# Fitting a nanobody to a dynein light chain

The nanobody in this study covers a patch of a Digenea dynein light chain where the target's N-terminus, a helix and a turn between strands come together. Hydrophobic side chains lie there beside polar and charged ones.

Target sequence: MKFCIRKTEMAELMQKDVITATTEALQQYDTEKDICAYLKKVFDKKYGPTWHCVVGHHYGSFITHDSGDFIYMDIGNVGLLLFRCG

Starting nanobody: QWQLVESGGGLVQAGGSLRLSCTASGFTFSDYGMGWYRQTAGNEREWVAFITRKRYRLYADSVKGRFTISRDNAKNTVYLQMNSLKPEDTAVYYCAASTLRPGGNDFESNPYWGQGTPVTVSS

Here is the predicted structure of the unmutated complex.
């Protein structure tokens, strides 16, 4: 199973930080809510507020984000959306 | 030294069910995520399902809603309950332990494949 980046504006180093934080979250938590909370917390701390995260199986989204601060990634059958706006 | 032994495969009619088991030894099972993979002749192994050490579950789209992964850490065993089986589920099924660590780039790094358990689904 691989992480599949579907769409992003992030630099390569920031993309690696998303994968690292996602891996850490999956080792610690068993709900989408807690996985999201961890990613938001890590990115708020490292890159500054305000980050938002959605993890789920089926959803539509329409969001505005700060330039460069956006990623959408698949983890098996689960989509991860992480972006900064604020 | 690490061993993974798959069992529970067989012949079943379409619409039927099978439960696969994979018993692990030689490592601390509860520290690892576990996955199921399948392979048909002449093709690469295809990921089927994954369960983290904390029991978060992930599935390939082709099996979602039909297959359920679970684990029993006391028995060092991961299971795959396969319901509503289709002929396209015919394959040899393998389990794998994940060495996933903080900072890893994917869930899969498995040097220790078992022999697999064959599943045939007749129409």
């Amino acid at each position: 199973m691989k992480f599949c980046i579907r769409k992003t504006e992030m630099a390569e180093l920031m993309q690696k930080d998303v994968i690292t934080a996602t891996t850490e979250a999956l080792q610690q938590y068993d709900t989408e809510k807690d996985i999201c909370a961890y990613l938001k917390k890590v990115f708020d701390k490292k890159y500054g507020p305000t980050w938002h995260c959605v993890v789920g199986h089926h959803y539509g989204s329409f969001i505005t984000h700060d330039s460069g601060d956006f990623i959408y990634m698949d983890i098996g059958n689960v989509g991860l959306l992480l972006f900064r706006c604020g | 030294q690490w061993q993974l032994v798959e069992s529970g495969g067989g012949l079943v009619q379409a619409g039927g069910s099978l439960r696969l088991s994979c018993t692990a030894s030689g490592f601390t099972f509860s520290d690892y995520g576990m996955g199921w993979y399948r392979q048909t002749a002449g093709n690469e192994r295809e990921w089927v399902a994954f369960i983290t050490r904390k029991r978060y579950r992930l599935y390939a789209d082709s099996v979602k809603g039909r297959f359920t992964i679970s684990r029993d850490n006391a028995k060092n065993t991961v299971y795959l309950q396969m319901n509503s089986l289709k002929p396209e589920d015919t394959a040899v099924y393998y389990c794998a332990a994940s060495t996933l660590r903080p900072g890893g780039n994917d869930f899969e790094s498995n040097p220790y494949w078992g022999q697999g358990t064959p599943v045939t689904v007749s129409s």

All structures and effects on binding described here are computed, not measured. Residues are numbered sequentially along each chain, not by an antibody scheme. Each round makes replacements in the parent sequence, the best nanobody so far.

## Round 1

Problem: What does L100Q + G103H, both in CDR3, do to predicted affinity?

Solution: Predicted affinity decreases sharply. Binder L100 rests on target helix residues T23 and Q27, while G103 only grazes that helix. The variant cannot be placed reliably, so its contacts are unknown. Lost hydrophobic surface or a less flexible loop could be responsible. The parent sequence stays.

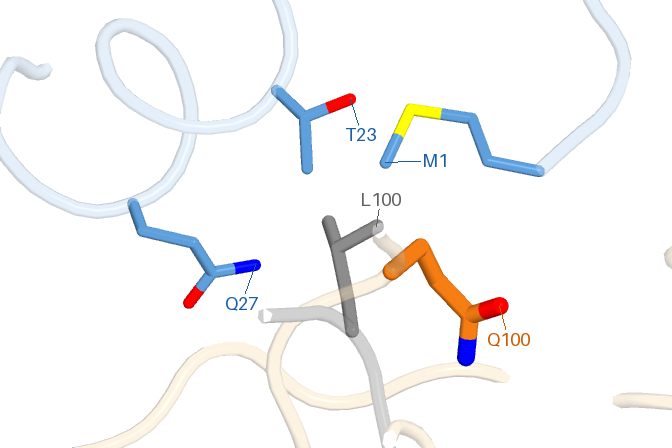
L100Q near target M1, T23 and Q27, with the old side chain gray, the new one orange and target residues blue. In every panel, a dashed line is a polar contact in that particular model; only those that persist from model to model count as bonds in the text.

## Round 2

Problem: How does K54Y + P102R fare?

Solution: It is expected to hurt greatly and is dropped. Binder K54 in CDR2 lies against target Q28, and P102 in CDR3 skims target T23 and E24. No dependable binding mode emerges afterward. The ring may fit poorly, or the loop may need proline's rigidity.

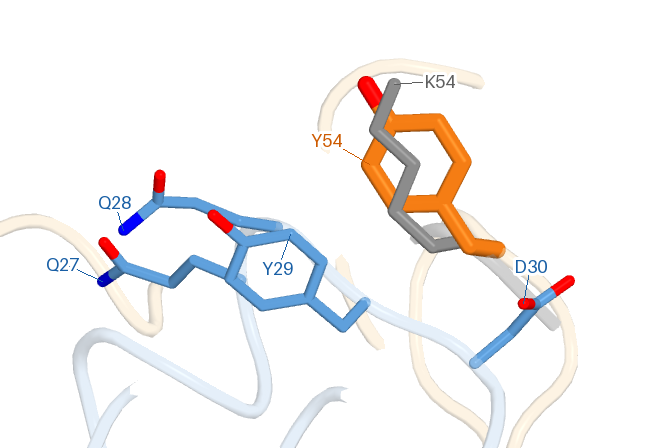
K54Y beside target Q27, Q28, Y29 and D30.

## Round 3

Problem: Is Y59Q in CDR2 + E108F in CDR3 expected to help or hurt?

Solution: The pair is expected to hurt and is not kept. Binder Q59 still contacts target N77 but lacks the backbone-to-backbone hydrogen bond that Y59 makes. Binder E108 hydrogen-bonds to the backbone of target M1, which a phenyl ring cannot do, and F108 hardly reaches that residue. Either loss could matter.

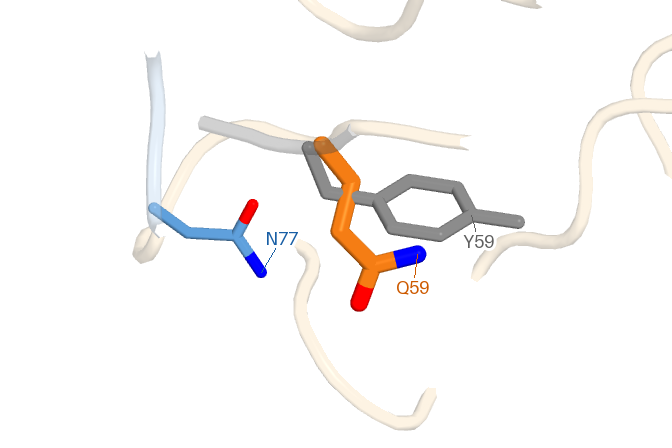
Y59Q next to target N77.

## Round 4

Problem: What follows from Y56H + D106Y?

Solution: The variant is predicted to bind far more weakly and is discarded. Binder Y56 in CDR2 lies across target L26, D30, E32 and I35 and hydrogen-bonds to E32. In CDR3, D106 sits against target K2. With no trustworthy model of the new complex, a smaller ring at 56 and a lost negative charge beside lysine are only possible causes.

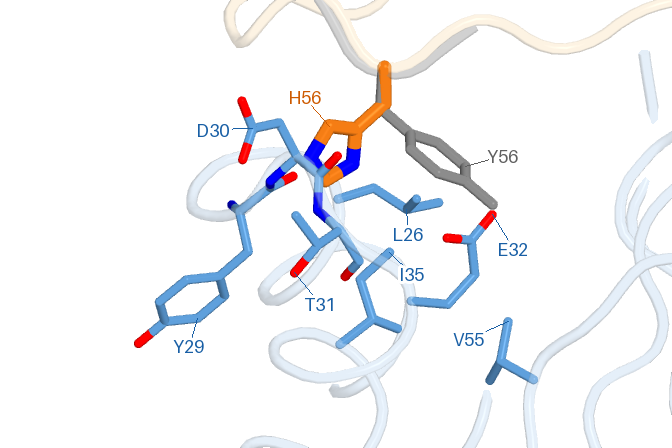
Y56H laid onto the parent's pose, near target L26, D30, E32 and I35.

## Round 5

Problem: What happens with Y56W + Y59R, both in CDR2?

Solution: Predicted affinity decreases steeply, so the parent sequence stands. The binder's tyrosines meet the target's L26 to I35 patch and N77, respectively, but the variant has no convincing placement. Tryptophan may be too bulky for that patch, although arginine could share the blame.

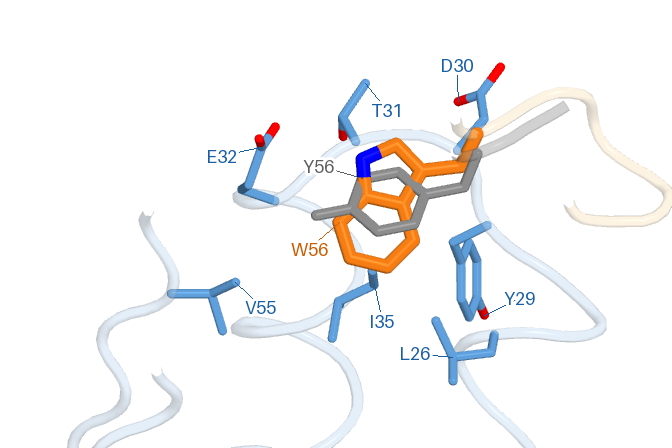
Y56W among target L26, D30, E32 and I35.

## Round 6

Problem: How does Y59F + F107L compare with the parent sequence?

Solution: It is predicted to bind more tightly and becomes the parent sequence. Binder F59 keeps the backbone hydrogen bonds to target N77 and now packs against it. In CDR3, F107 touches target M1, F3, L26 and I75. The smaller L107 keeps M1 and F3 and gains a backbone-to-backbone bond with M1, while binder L100 loses its packing against target T23. Leucine may let the loop settle closer to the target's N-terminus, but neither replacement is tested alone.

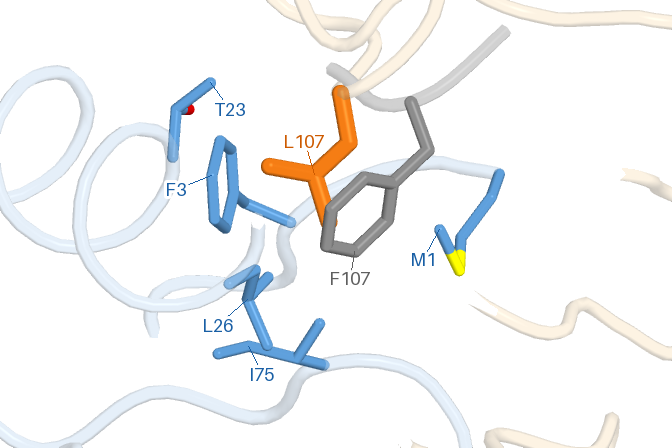
F107L among target M1, F3, T23, L26 and I75.

## Round 7

Problem: What is the effect of F59S + L100S?

Solution: A large decrease in predicted affinity rules out the pair. Binder F59 lies against target N77, and L100 against target L26 and Q27. The variant's position is uncertain, but small, polar serines would probably cover these surfaces poorly.

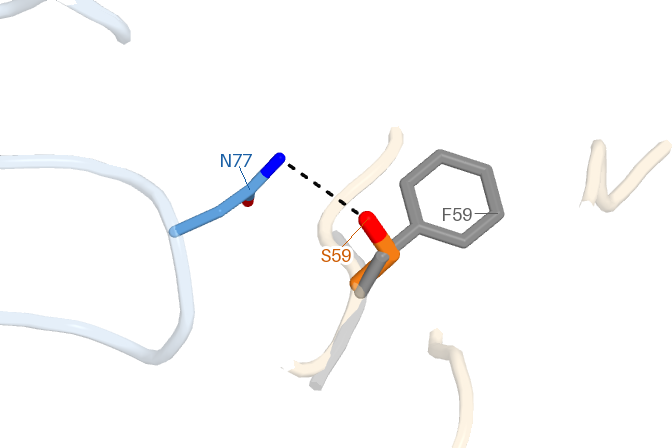
F59S next to target N77.

## Round 8

Problem: How does L100S + L107V, within CDR3, turn out?

Solution: Predicted binding is much weaker, and the parent sequence is retained. Binder L100 covers target L26 and Q27, and L107 covers target M1 and F3. No reliable complex results once both are shortened, perhaps because too much hydrophobic contact is lost.

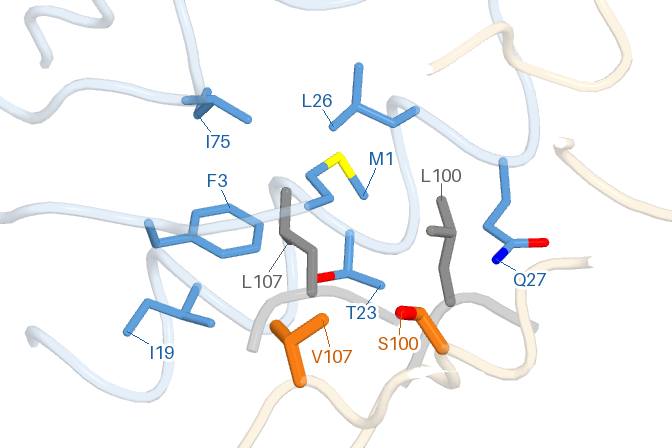
L100S + L107V near target M1, F3, L26, Q27 and I75.

## Round 9

Problem: What does K54H + P102T do?

Solution: It is expected to hurt badly and is set aside. Binder K54 meets target Q28, while P102 only brushes target T20 and T23. These modest contacts do not explain so large a loss, and the variant yields no clear geometry to inspect.

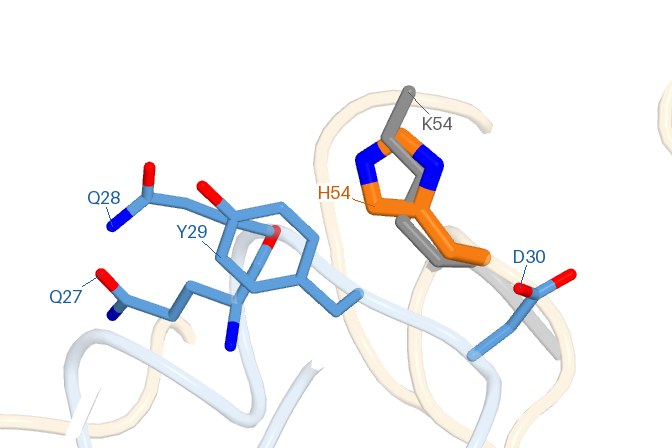
K54H beside target Q27, Q28, Y29 and D30.

## Round 10

Problem: Does K54Y + Y56W increase or decrease predicted affinity?

Solution: Predicted affinity decreases greatly, leaving the parent sequence in place. Binder K54 and Y56 cover target Q28 and the neighboring L26 to I35 patch. The variant cannot be positioned with confidence. Larger side chains so close together may crowd CDR2.

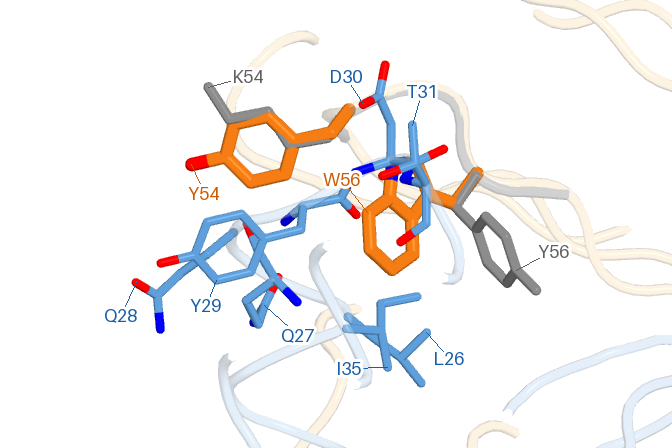
K54Y + Y56W laid onto the parent's pose, near target L26, Q28, D30 and I35.

## Round 11

Problem: What comes of Y56Q + G103D?

Solution: The variant is predicted to bind more weakly and is not carried forward. The nanobody sits differently on the target. Binder Q56 only grazes target D30, giving up tyrosine's broad contact. Where binder G103 skims target T20, D103 lies near the like charge of target E32. Both lost packing and repulsion are plausible costs.

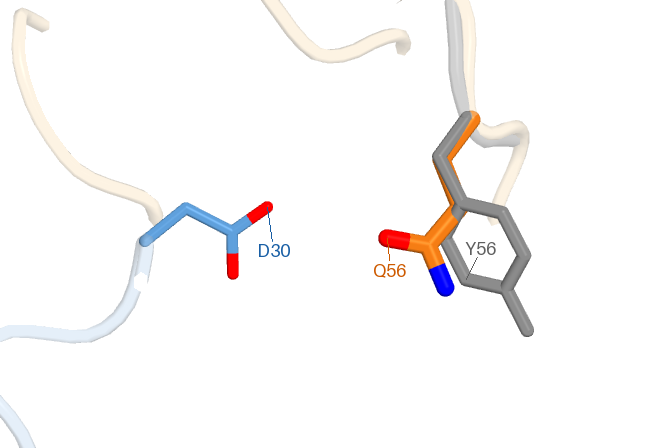
Y56Q near target D30, with the old binder laid onto the new pose.

## Round 12

Problem: How does L58F in CDR2 + L107F in CDR3 fare?

Solution: Predicted affinity decreases, so both leucines stay. Binder F58 adds target L26 to the M1, I75 and V78 contacts of L58, and binder Y56 gains target V78. However, F107 has no stable contact, whereas L107 holds target M1 and F3. Binder F59 also loses its backbone pairing with target N77, and binder E108 its packing against M1. The new rings may compete for the same hydrophobic space.

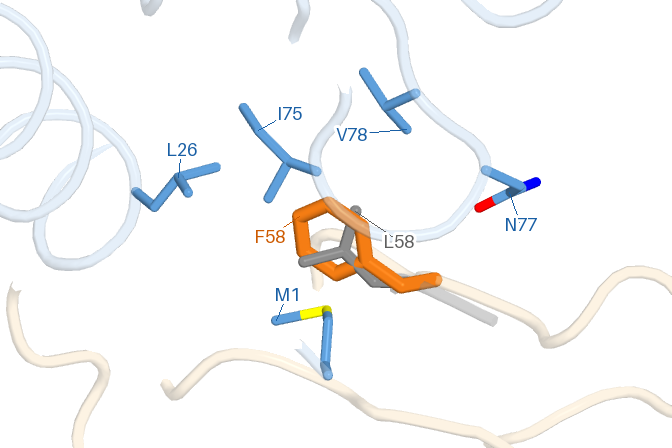
L58F among target M1, L26, I75, N77 and V78.

## Round 13

Problem: What is expected of K54T + L100Y?

Solution: It is expected to hurt severely and is dropped. Binder K54 and L100 together cover target L26, Q27 and Q28 at the helix end. Threonine may be too short or tyrosine too large, but the modelled complex is too uncertain to tell.

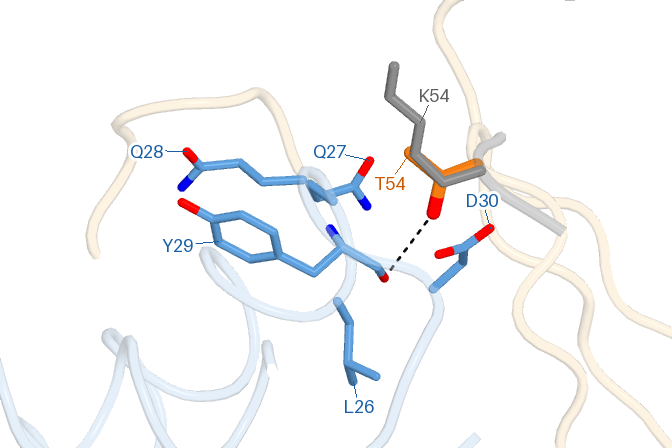
K54T near target L26, Q27, Q28 and D30.

## Round 14

Problem: What does F59Q + E108D do to predicted binding?

Solution: Predicted affinity increases, and the variant becomes the parent sequence. Binder Q59 keeps the packing and backbone hydrogen bonds with target N77. Like E108, binder D108 rests on target M1 and hydrogen-bonds to its backbone. These unchanged contacts do not explain the gain. Round 3 pairs Q59 with F108 and loses, which suggests that an acid suits 108, though the parents differ.

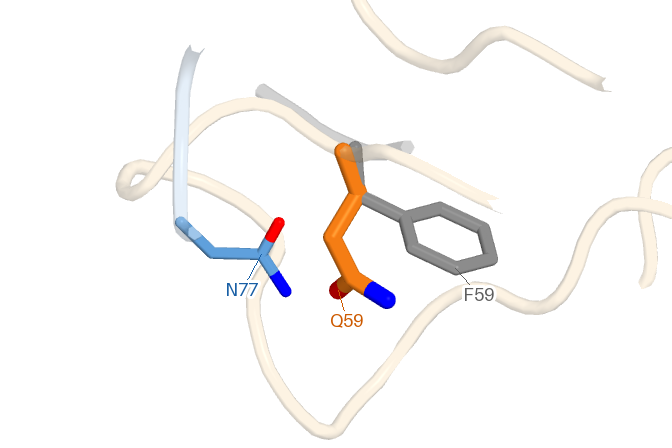
F59Q next to target N77.

## Round 15

Problem: What is the outcome of Q59Y + L107F?

Solution: The variant is predicted to bind far more weakly and is rejected. Binder Y59 keeps a hydrogen bond to target N77 but loses the packing and backbone pairing of Q59. Binder F107 still holds target M1 and F3 but trades target I75 for T23. The looser fit at N77 and the lost hydrophobic contact may both contribute.

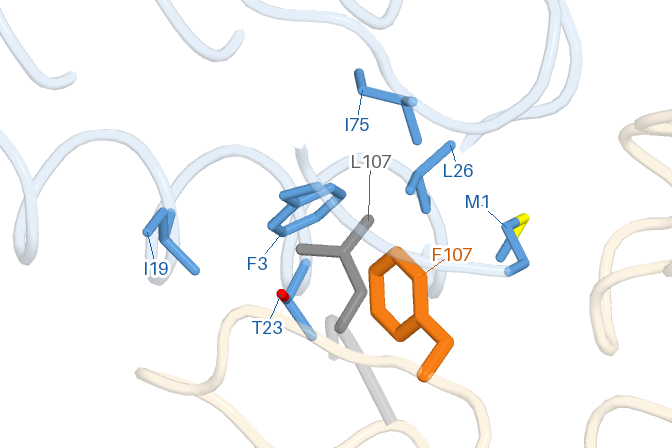
L107F among target M1, F3, T23 and I75.

## Round 16

Problem: How does Y56F in CDR2 + N105L in CDR3 compare with the parent sequence?

Solution: The pair is expected to help and is kept. Binder F56 gives up the hydrogen bond to target E32 but retains the ring's packing and adds target T31 and V78. Binder L105 preserves the backbone pairing of N105 with target F3 and gains target I5 and I19, while binder P102 loses its packing against target T23. Wider hydrophobic coverage plausibly outweighs the losses, though each replacement's share is unknown.

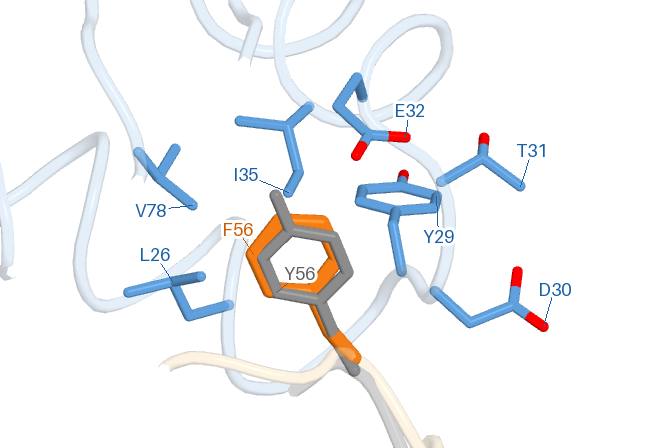
Y56F among target L26, D30, T31, E32, I35 and V78.

## What the target wants

The best design carries Y56F + Y59Q + N105L + F107L + E108D and is predicted to bind far more tightly than the starting nanobody.

Final nanobody: QWQLVESGGGLVQAGGSLRLSCTASGFTFSDYGMGWYRQTAGNEREWVAFITRKRFRLQADSVKGRFTISRDNAKNTVYLQMNSLKPEDTAVYYCAASTLRPGGLDLDSNPYWGQGTPVTVSS

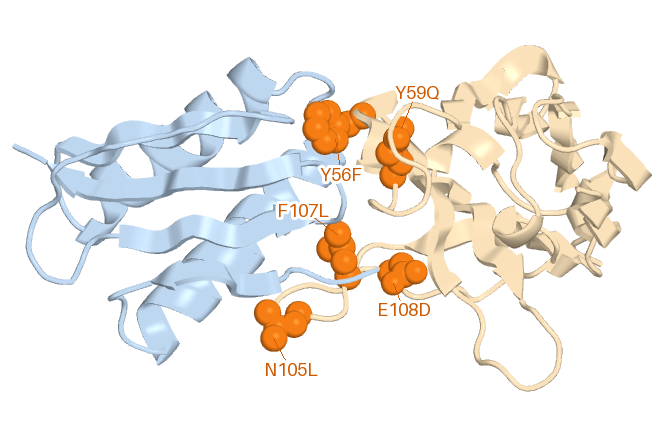
The final complex, with the target pale blue, the binder pale orange and side chains that differ from the start as orange spheres.

The predictions favor an interface carried by CDR2 and CDR3, with framework W47 resting on target M1 and G76. In CDR2, they favor a six-membered aromatic ring at 56 over target L26 and I35, and leucine at 58 against target I75 and V78. At binder 59, backbone pairing with target N77 seems to matter more than a ring, and glutamine serves well.

In CDR3, they favor leucines: 100 against target L26 and Q27, 105 against target I5 and I19, and 107 against target M1, F3 and I75. The binder's backbone at 105 and 107 pairs with the target's N-terminal segment, and an acid at 108 hydrogen-bonds to target M1.

The predictions disfavor histidine, glutamine or tryptophan at binder 56, phenylalanine at 58, 107 or 108, and every tested replacement of binder K54, L100, P102, G103 or D106. Because the replacements come in pairs, these cautions apply most firmly to the combinations tried.